How does an antibody grip a surface where greasy leucines lie among charged and polar side chains? It has to cover the hydrocarbon while leaving the polar groups with partners or with water. That is the problem posed by this largely helical site on BolA, a cell division protein from Gammaproteobacteria.

The target: METNQVETLLKDALSLDEIIVKANGSHYEVIAVGTCFDGLRRLKREQLIYGPLMDTIKDGTIHAVSIRAFTPDEWQKERKFILPQ

The starting antibody Fv: VH: EVQLQESGPSLVKPSQTLSLTCSVTGDSITYLKRSWIRKFPGNKLEYMGYIGARDRTYYHPSLKSRISITRDTSKNQYYLQLNSVTTEDTATYYCARRPLRYWGQGTSVTVSS VL: DIVLTQSPATLSVTPGDSVSLSCRASQSVDVNLHWYQQKSHESPRLLIKYTNLRASGIPSRFSGSGSGTDFTLSINSVETEDFGMYFCQQSYNNLLTFGGGTKLEIK

Predicted starting complex, target first:
Amino acid sequence: METNQVETLLKDALSLDEIIVKANGSHYEVIAVGTCFDGLRRLKREQLIYGPLMDTIKDGTIHAVSIRAFTPDEWQKERKFILPQ
Amino acid sequence: EVQLQESGPSLVKPSQTLSLTCSVTGDSITYLKRSWIRKFPGNKLEYMGYIGARDRTYYHPSLKSRISITRDTSKNQYYLQLNSVTTEDTATYYCARRPLRYWGQGTSVTVSS
Amino acid sequence: DIVLTQSPATLSVTPGDSVSLSCRASQSVDVNLHWYQQKSHESPRLLIKYTNLRASGIPSRFSGSGSGTDFTLSINSVETEDFGMYFCQQSYNNLLTFGGGTKLEIK
Repeated sequence: METNQVETLLKDALSLDEIIVKANGSHYEVIAVGTCFDGLRRLKREQLIYGPLMDTIKDGTIHAVSIRAFTPDEWQKERKFILPQ
Repeated sequence: EVQLQESGPSLVKPSQTLSLTCSVTGDSITYLKRSWIRKFPGNKLEYMGYIGARDRTYYHPSLKSRISITRDTSKNQYYLQLNSVTTEDTATYYCARRPLRYWGQGTSVTVSS
Repeated sequence: DIVLTQSPATLSVTPGDSVSLSCRASQSVDVNLHWYQQKSHESPRLLIKYTNLRASGIPSRFSGSGSGTDFTLSINSVETEDFGMYFCQQSYNNLLTFGGGTKLEIK
């Protein structure tokens, strides 16, 4: 599954401000930014991203996913430590 | 297992309000975009809009003046309200979750005097 | 609005035939093109998501291809259960749109 297909699936399911998907072999790293994460703990944020991907993971199209989910305010502070210049 | 089911009247008079309920089991409606779609006679499908996280809504531009999509997360239900209906609103109405993998069975609504 | 034009409107075939259904978008939808089957009195069934990914439980005789504006659903060796309506749908923006459909019927 291509990274742009993962990005588009997540944008389809959730109202996100920004989505970044990187692939390393069969492992995907998802960075998602959205107000839908306000007031939610890390595990719940991960569940929101994992849910739309569940069918794709169950059928073996995606092997493993690591998730980092931010509110827009959190992302403003963290992006420079995570994204290359 | 995720299930969606539409309920509401099968007959509505012109100028009245069409009100439908989507009842969801096996999944919470709180965060993902919850949609209404209708299928007209002649097999034309139309996306009507959604409600999602934090009660954010999107409506089809041609329906925006008369559509309302709301929800009650405590009942795990979301609702369609379509005001001032005409015979052109006669259709089968579906609720669905984006991505559109999970659909209800559909409910047929006729707008007639 | 992104208009999806499906062709042909009707496709009459014998079981065992292989067929291709076309969907053309009025503008690029990137990979955001999906295919559904709808039989009489049933809700739509997702077949192909994001151009070429089979949905869970869909037989391998169904495949999707294309990109941008031109997309194809292929059915290799049609079975009797495959007759019905087929729709394409785009999710490039919030206003999801559907094609007019292709009816697959027995010859």

Binder residues carry HC or LC, for heavy or light chain, and unlabelled residues belong to the target. Numbering is sequential along each chain. Every structure and binding effect here comes from computer prediction, not laboratory measurement. Each step makes one swap in the parent sequence, the best design so far.

LC Asp30, in CDR-L1, only grazes Asn4. Does LC Asp30Ser make the binder stickier to the target?

Prediction: No, about equally sticky. The serine grazes Asn4 too, so the charge probably matters little at this edge. The parent sequence stands.

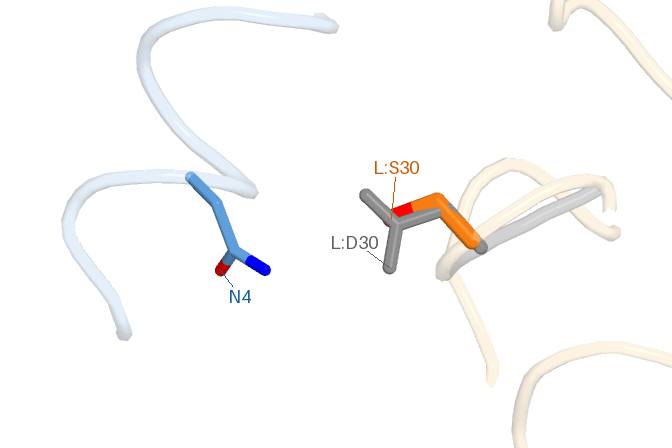
LC Asp30Ser beside Asn4, with the old side chain gray, the new one orange and target residues blue. Each close-up shows one of several predicted models, with close polar atoms joined by dashes; the text goes by what most predictions agree on, which may be fewer bonds.

LC Asn52, in CDR-L2, hydrogen-bonds to Gln5. Compared with the parent sequence, does LC Asn52Asp bind better?

Prediction: No, binding declines sharply, and the swap is dropped. The variant cannot be placed reliably on the target, so its contacts are unknown. Perhaps the site needs the amide's hydrogen-bond donor, which aspartate lacks.

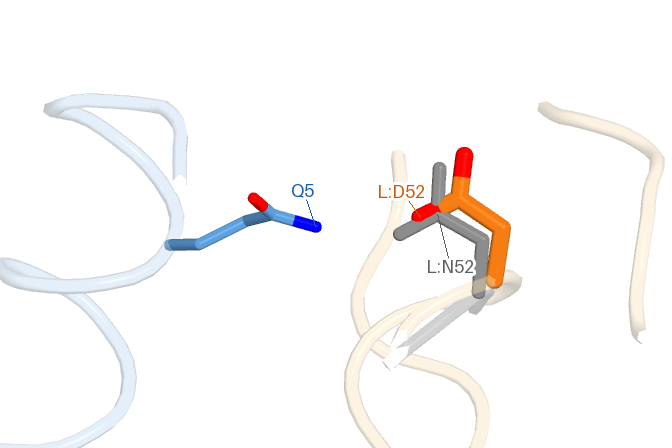
LC Asn52Asp near Gln5, with the variant overlaid on the earlier design's pose.

HC Arg34, in CDR-H1, has no lasting contact with the target. Would HC Arg34Trp be worth keeping?

Prediction: Yes, binding improves, and the swap joins the parent sequence. Tryptophan makes no lasting contact either, so the interface offers no explanation. It may help support the binder's own loops.

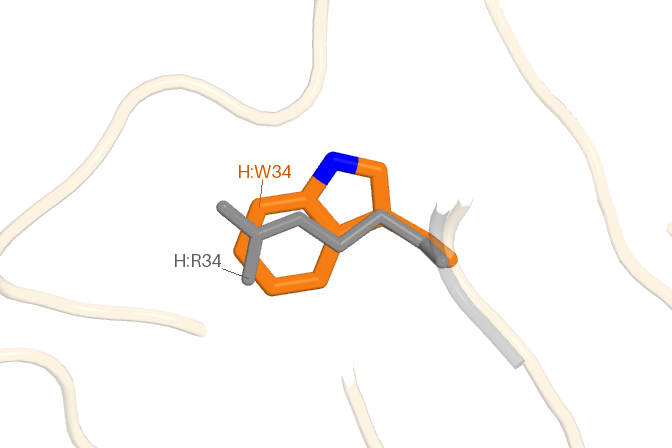
HC Arg34Trp, with no target residue close enough to draw.

HC Arg101, in CDR-H3, forms a salt bridge with Asp55 in the starting design but now only brushes it. Does HC Arg101Glu improve the fit?

Prediction: Yes, binding improves, and we carry the swap forward. Glutamate puts a negative charge near Asp55, which should repel it, so the contacts do not account for the gain.

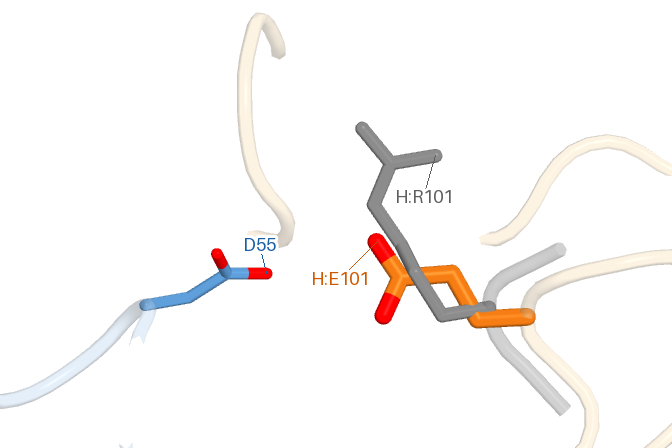
HC Arg101Glu beside Asp55.

With HC Glu101 sitting near the like charge of Asp55, does HC Glu101Pro make the binder stickier?

Prediction: No, much less sticky, so glutamate stays. Proline has no stable target contact, and a hydrogen bond from HC Arg56 to Thr35 disappears. Its constrained backbone may distort CDR-H3.

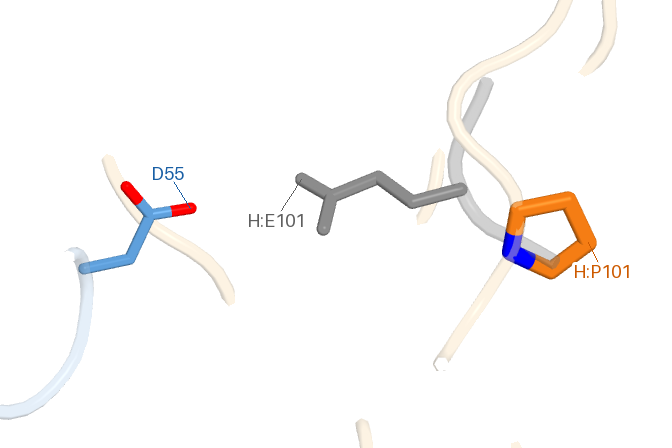
HC Glu101Pro near Asp55.

LC Val31, in CDR-L1, rests against Gln5. Does the LC Val31Gln version bind better than the parent sequence?

Prediction: No, binding declines steeply, and we keep valine. Glutamine merely skims Asn4 and Gln5, while HC Arg54 loses its packing against Thr35 and its salt bridge with Asp38. The longer, polar side chain may shift how the whole binder sits.

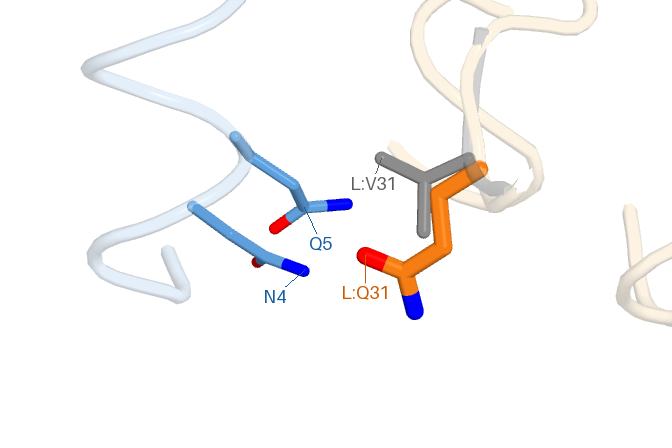
LC Val31Gln beside Asn4 and Gln5.

HC Arg54, in CDR-H2, lies against Thr35 and pairs with Asp38 in the parent sequence. Would HC Arg54Asp be worth adopting?

Prediction: Not especially; binding barely changes, and arginine stays. Aspartate only brushes Thr35 and Cys36, and the salt bridge is gone. That pairing seems to be worth little, perhaps because water competes for both charges.

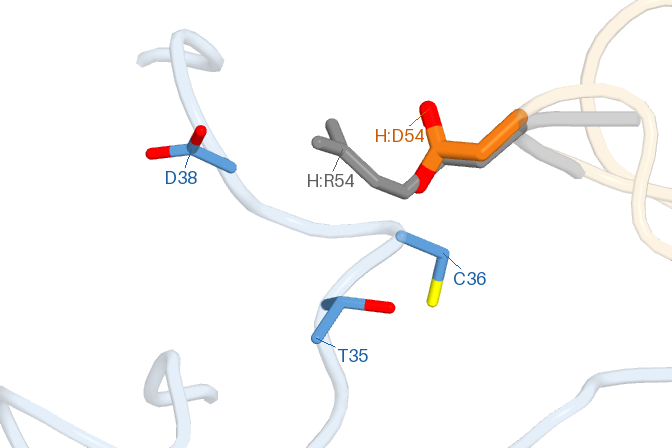
HC Arg54Asp with Thr35, Cys36 and Asp38.

HC Pro99, in CDR-H3, nestles against Asp12 and Ala13. Does HC Pro99Glu improve complementarity?

Prediction: No, binding worsens, so proline remains. Glutamate hardly reaches Ala13. Elsewhere, LC Lys49 gains a salt bridge with Asp55, while LC Tyr50 packs against Asp12 and LC Ser91 hydrogen-bonds to it. These apparently cannot make up for losing proline's compact fit.

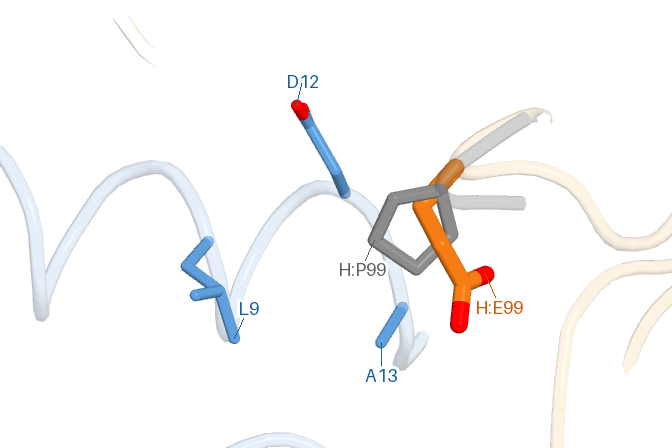
HC Pro99Glu with Leu9, Asp12 and Ala13.

Return to HC Glu101, still close to Asp55. Does HC Glu101Tyr make the binder stickier?

Prediction: No, far less sticky, and the swap is discarded. Tyrosine makes only glancing contact with Leu9 and Asp55. Both proline and tyrosine remove the like charge yet fare poorly, so this position may prefer a flexible, water-loving side chain.

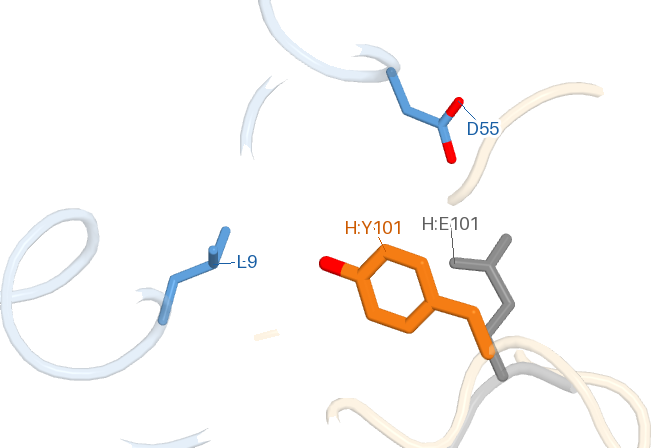
HC Glu101Tyr with Leu9 and Asp55.

LC Tyr50, in CDR-L2, covers Thr8 and Leu9, hydrogen-bonds to Asp12, and bonds to Gln5 through its backbone. Does LC Tyr50Asp bind better than the parent sequence?

Prediction: No, binding is on a par, and tyrosine stays. Aspartate keeps the backbone bond and packs against Gln5, Thr8 and Leu9. The bond to Asp12 goes, as does that from HC Arg56 to Thr35, while LC Lys49 pairs with Asp55. The backbone contact may matter more than the ring, or the changes may cancel.

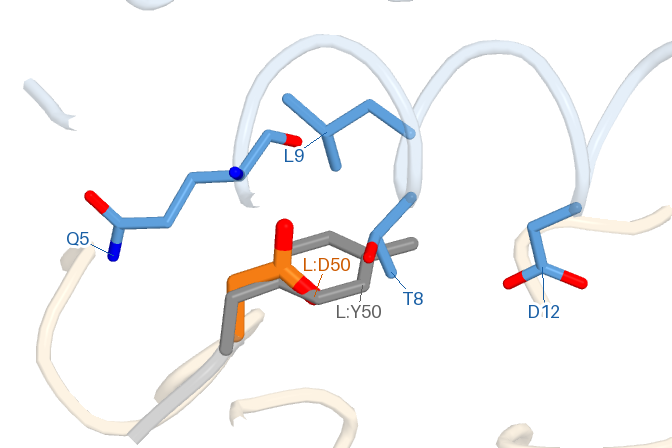
LC Tyr50Asp with Gln5, Thr8, Leu9 and Asp12.

HC Pro99 still sits against Asp12 and Ala13. Would HC Pro99Tyr be worth keeping?

Prediction: No, binding declines greatly, and proline is retained. Tyrosine keeps those contacts and reaches Pro52, while LC Lys49 pairs with Asp55 and LC Ser91 bonds to Asp12. However, HC Arg98 stops packing against Asp12, and HC Arg56 loses its bond to Thr35. As with glutamate, the loop probably misses proline's small size and rigidity.

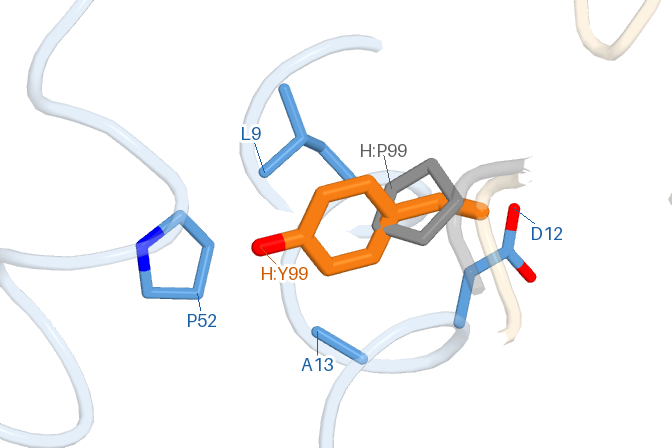
HC Pro99Tyr with Leu9, Asp12, Ala13 and Pro52.

HC Leu32, in CDR-H1, leans on Ala13 and Leu14. Does HC Leu32Tyr improve the fit?

Prediction: Yes, binding improves, and the swap enters the parent sequence. Tyrosine holds those contacts, extends to Leu48 and Pro52, and hydrogen-bonds to the backbone of Leu48. The likely benefit is that its ring covers more nonpolar surface while its hydroxyl finds a partner.

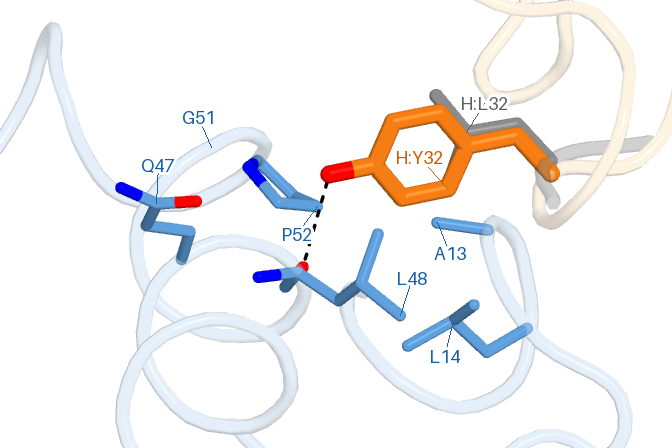
HC Leu32Tyr with Ala13, Leu14, Leu48, Pro52 and neighboring target residues.

LC Ser91, in CDR-L3, scarcely touches Asp12. Does LC Ser91Tyr make the binder stickier?

Prediction: No, less sticky, so serine stays. The ring presses against Asp12, and LC Val31 and LC Tyr50 gain packing against Asn4 and Gln5, respectively. But LC Asn32 loses its hydrogen bond to Thr8, which suggests that the bulk disturbs a polar arrangement.

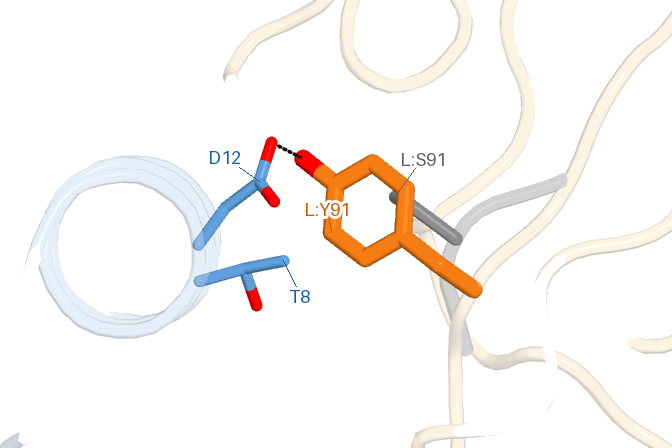
LC Ser91Tyr with Thr8 and Asp12.

HC Arg98, in CDR-H3, lies against Asp12 and forms a salt bridge with it. Does HC Arg98Asp bind better than the parent sequence?

Prediction: No, binding declines, and we keep arginine. Aspartate only skims Asp12 and Ala13. Although LC Tyr50 now packs against Asp12 and LC Ser91 bonds to it, they apparently cannot replace a long, oppositely charged partner.

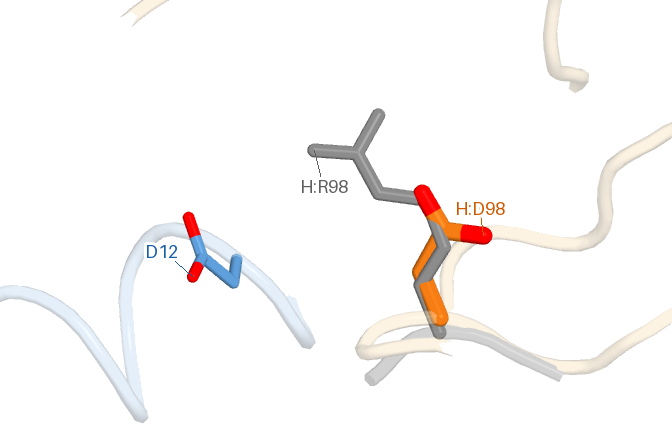
HC Arg98Asp beside Asp12.

HC Tyr31, in CDR-H1, lies across Leu40, Lys44 and Leu48. Would HC Tyr31Phe be worth adopting?

Prediction: Not especially; binding hardly moves, and tyrosine stays. Phenylalanine touches the same residues, so the hydroxyl appears dispensable.

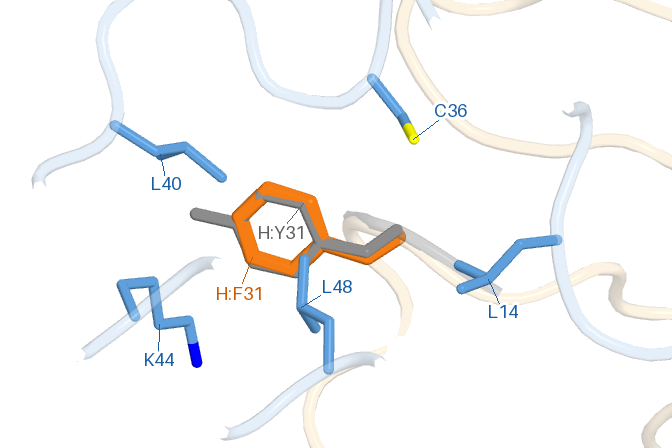
HC Tyr31Phe with Leu40, Lys44, Leu48 and neighboring target residues.

With HC Tyr31 still on Leu40, Lys44 and Leu48, does HC Tyr31His improve complementarity?

Prediction: No, binding worsens, and the swap is dropped. Histidine meets the same residues, but its smaller, more polar ring probably covers the leucines less well than tyrosine or phenylalanine does.

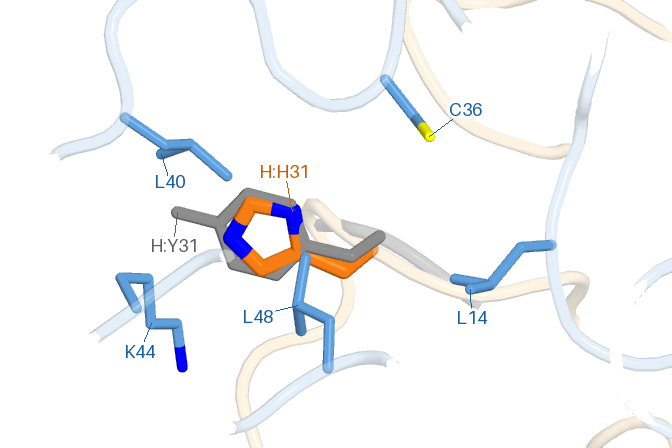
HC Tyr31His with Leu40, Lys44, Leu48 and neighboring target residues.

The best design overall carries HC Leu32Tyr/Arg34Trp/Arg101Glu. It is predicted to bind far better than the starting antibody, with a confidently modelled interface.

Its sequence: VH: EVQLQESGPSLVKPSQTLSLTCSVTGDSITYYKWSWIRKFPGNKLEYMGYIGARDRTYYHPSLKSRISITRDTSKNQYYLQLNSVTTEDTATYYCARRPLEYWGQGTSVTVSS VL: DIVLTQSPATLSVTPGDSVSLSCRASQSVDVNLHWYQQKSHESPRLLIKYTNLRASGIPSRFSGSGSGTDFTLSINSVETEDFGMYFCQQSYNNLLTFGGGTKLEIK

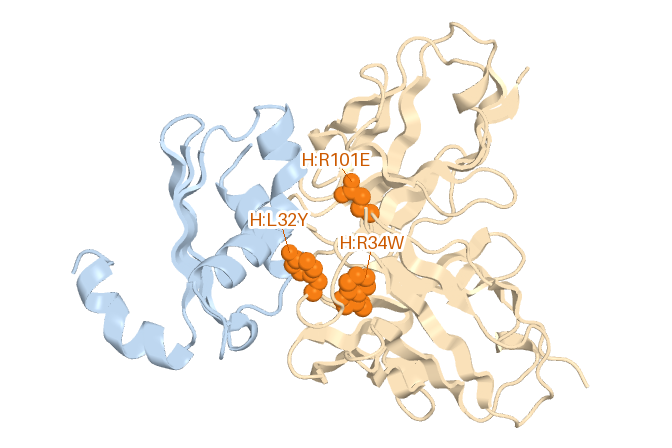
The final complex, with the target pale blue, the binder pale orange and the side chains that differ from the start as orange spheres.

So what does this target want? Over the patch around Leu14, Leu40, Leu48 and Pro52, the predictions favor aromatic rings: tyrosine or phenylalanine at HC 31, and tyrosine at HC 32. Around Asp12 and Ala13, they favor a positive arginine at HC 98, a compact proline at HC 99 and a small residue at LC 91. Beside Gln5, they prefer valine at LC 31 and a neutral amide at LC 52. HC Lys33, which bonds to the backbone of Lys11 and Ala13, and LC Asn32, which bonds to Thr8, also carry the modelled interface, though neither is varied here.

The predictions also favor HC Trp34 and HC Glu101, for reasons the contacts leave open, and they tolerate the swaps tried at LC 30, LC 50 and HC 54. They argue against acids at HC 98, HC 99 and LC 52, tyrosine at HC 99 and LC 91, proline or tyrosine at HC 101, glutamine at LC 31 and histidine at HC 31. Extra bulk is predicted to help where it reaches nonpolar surface and to hurt around Asp12.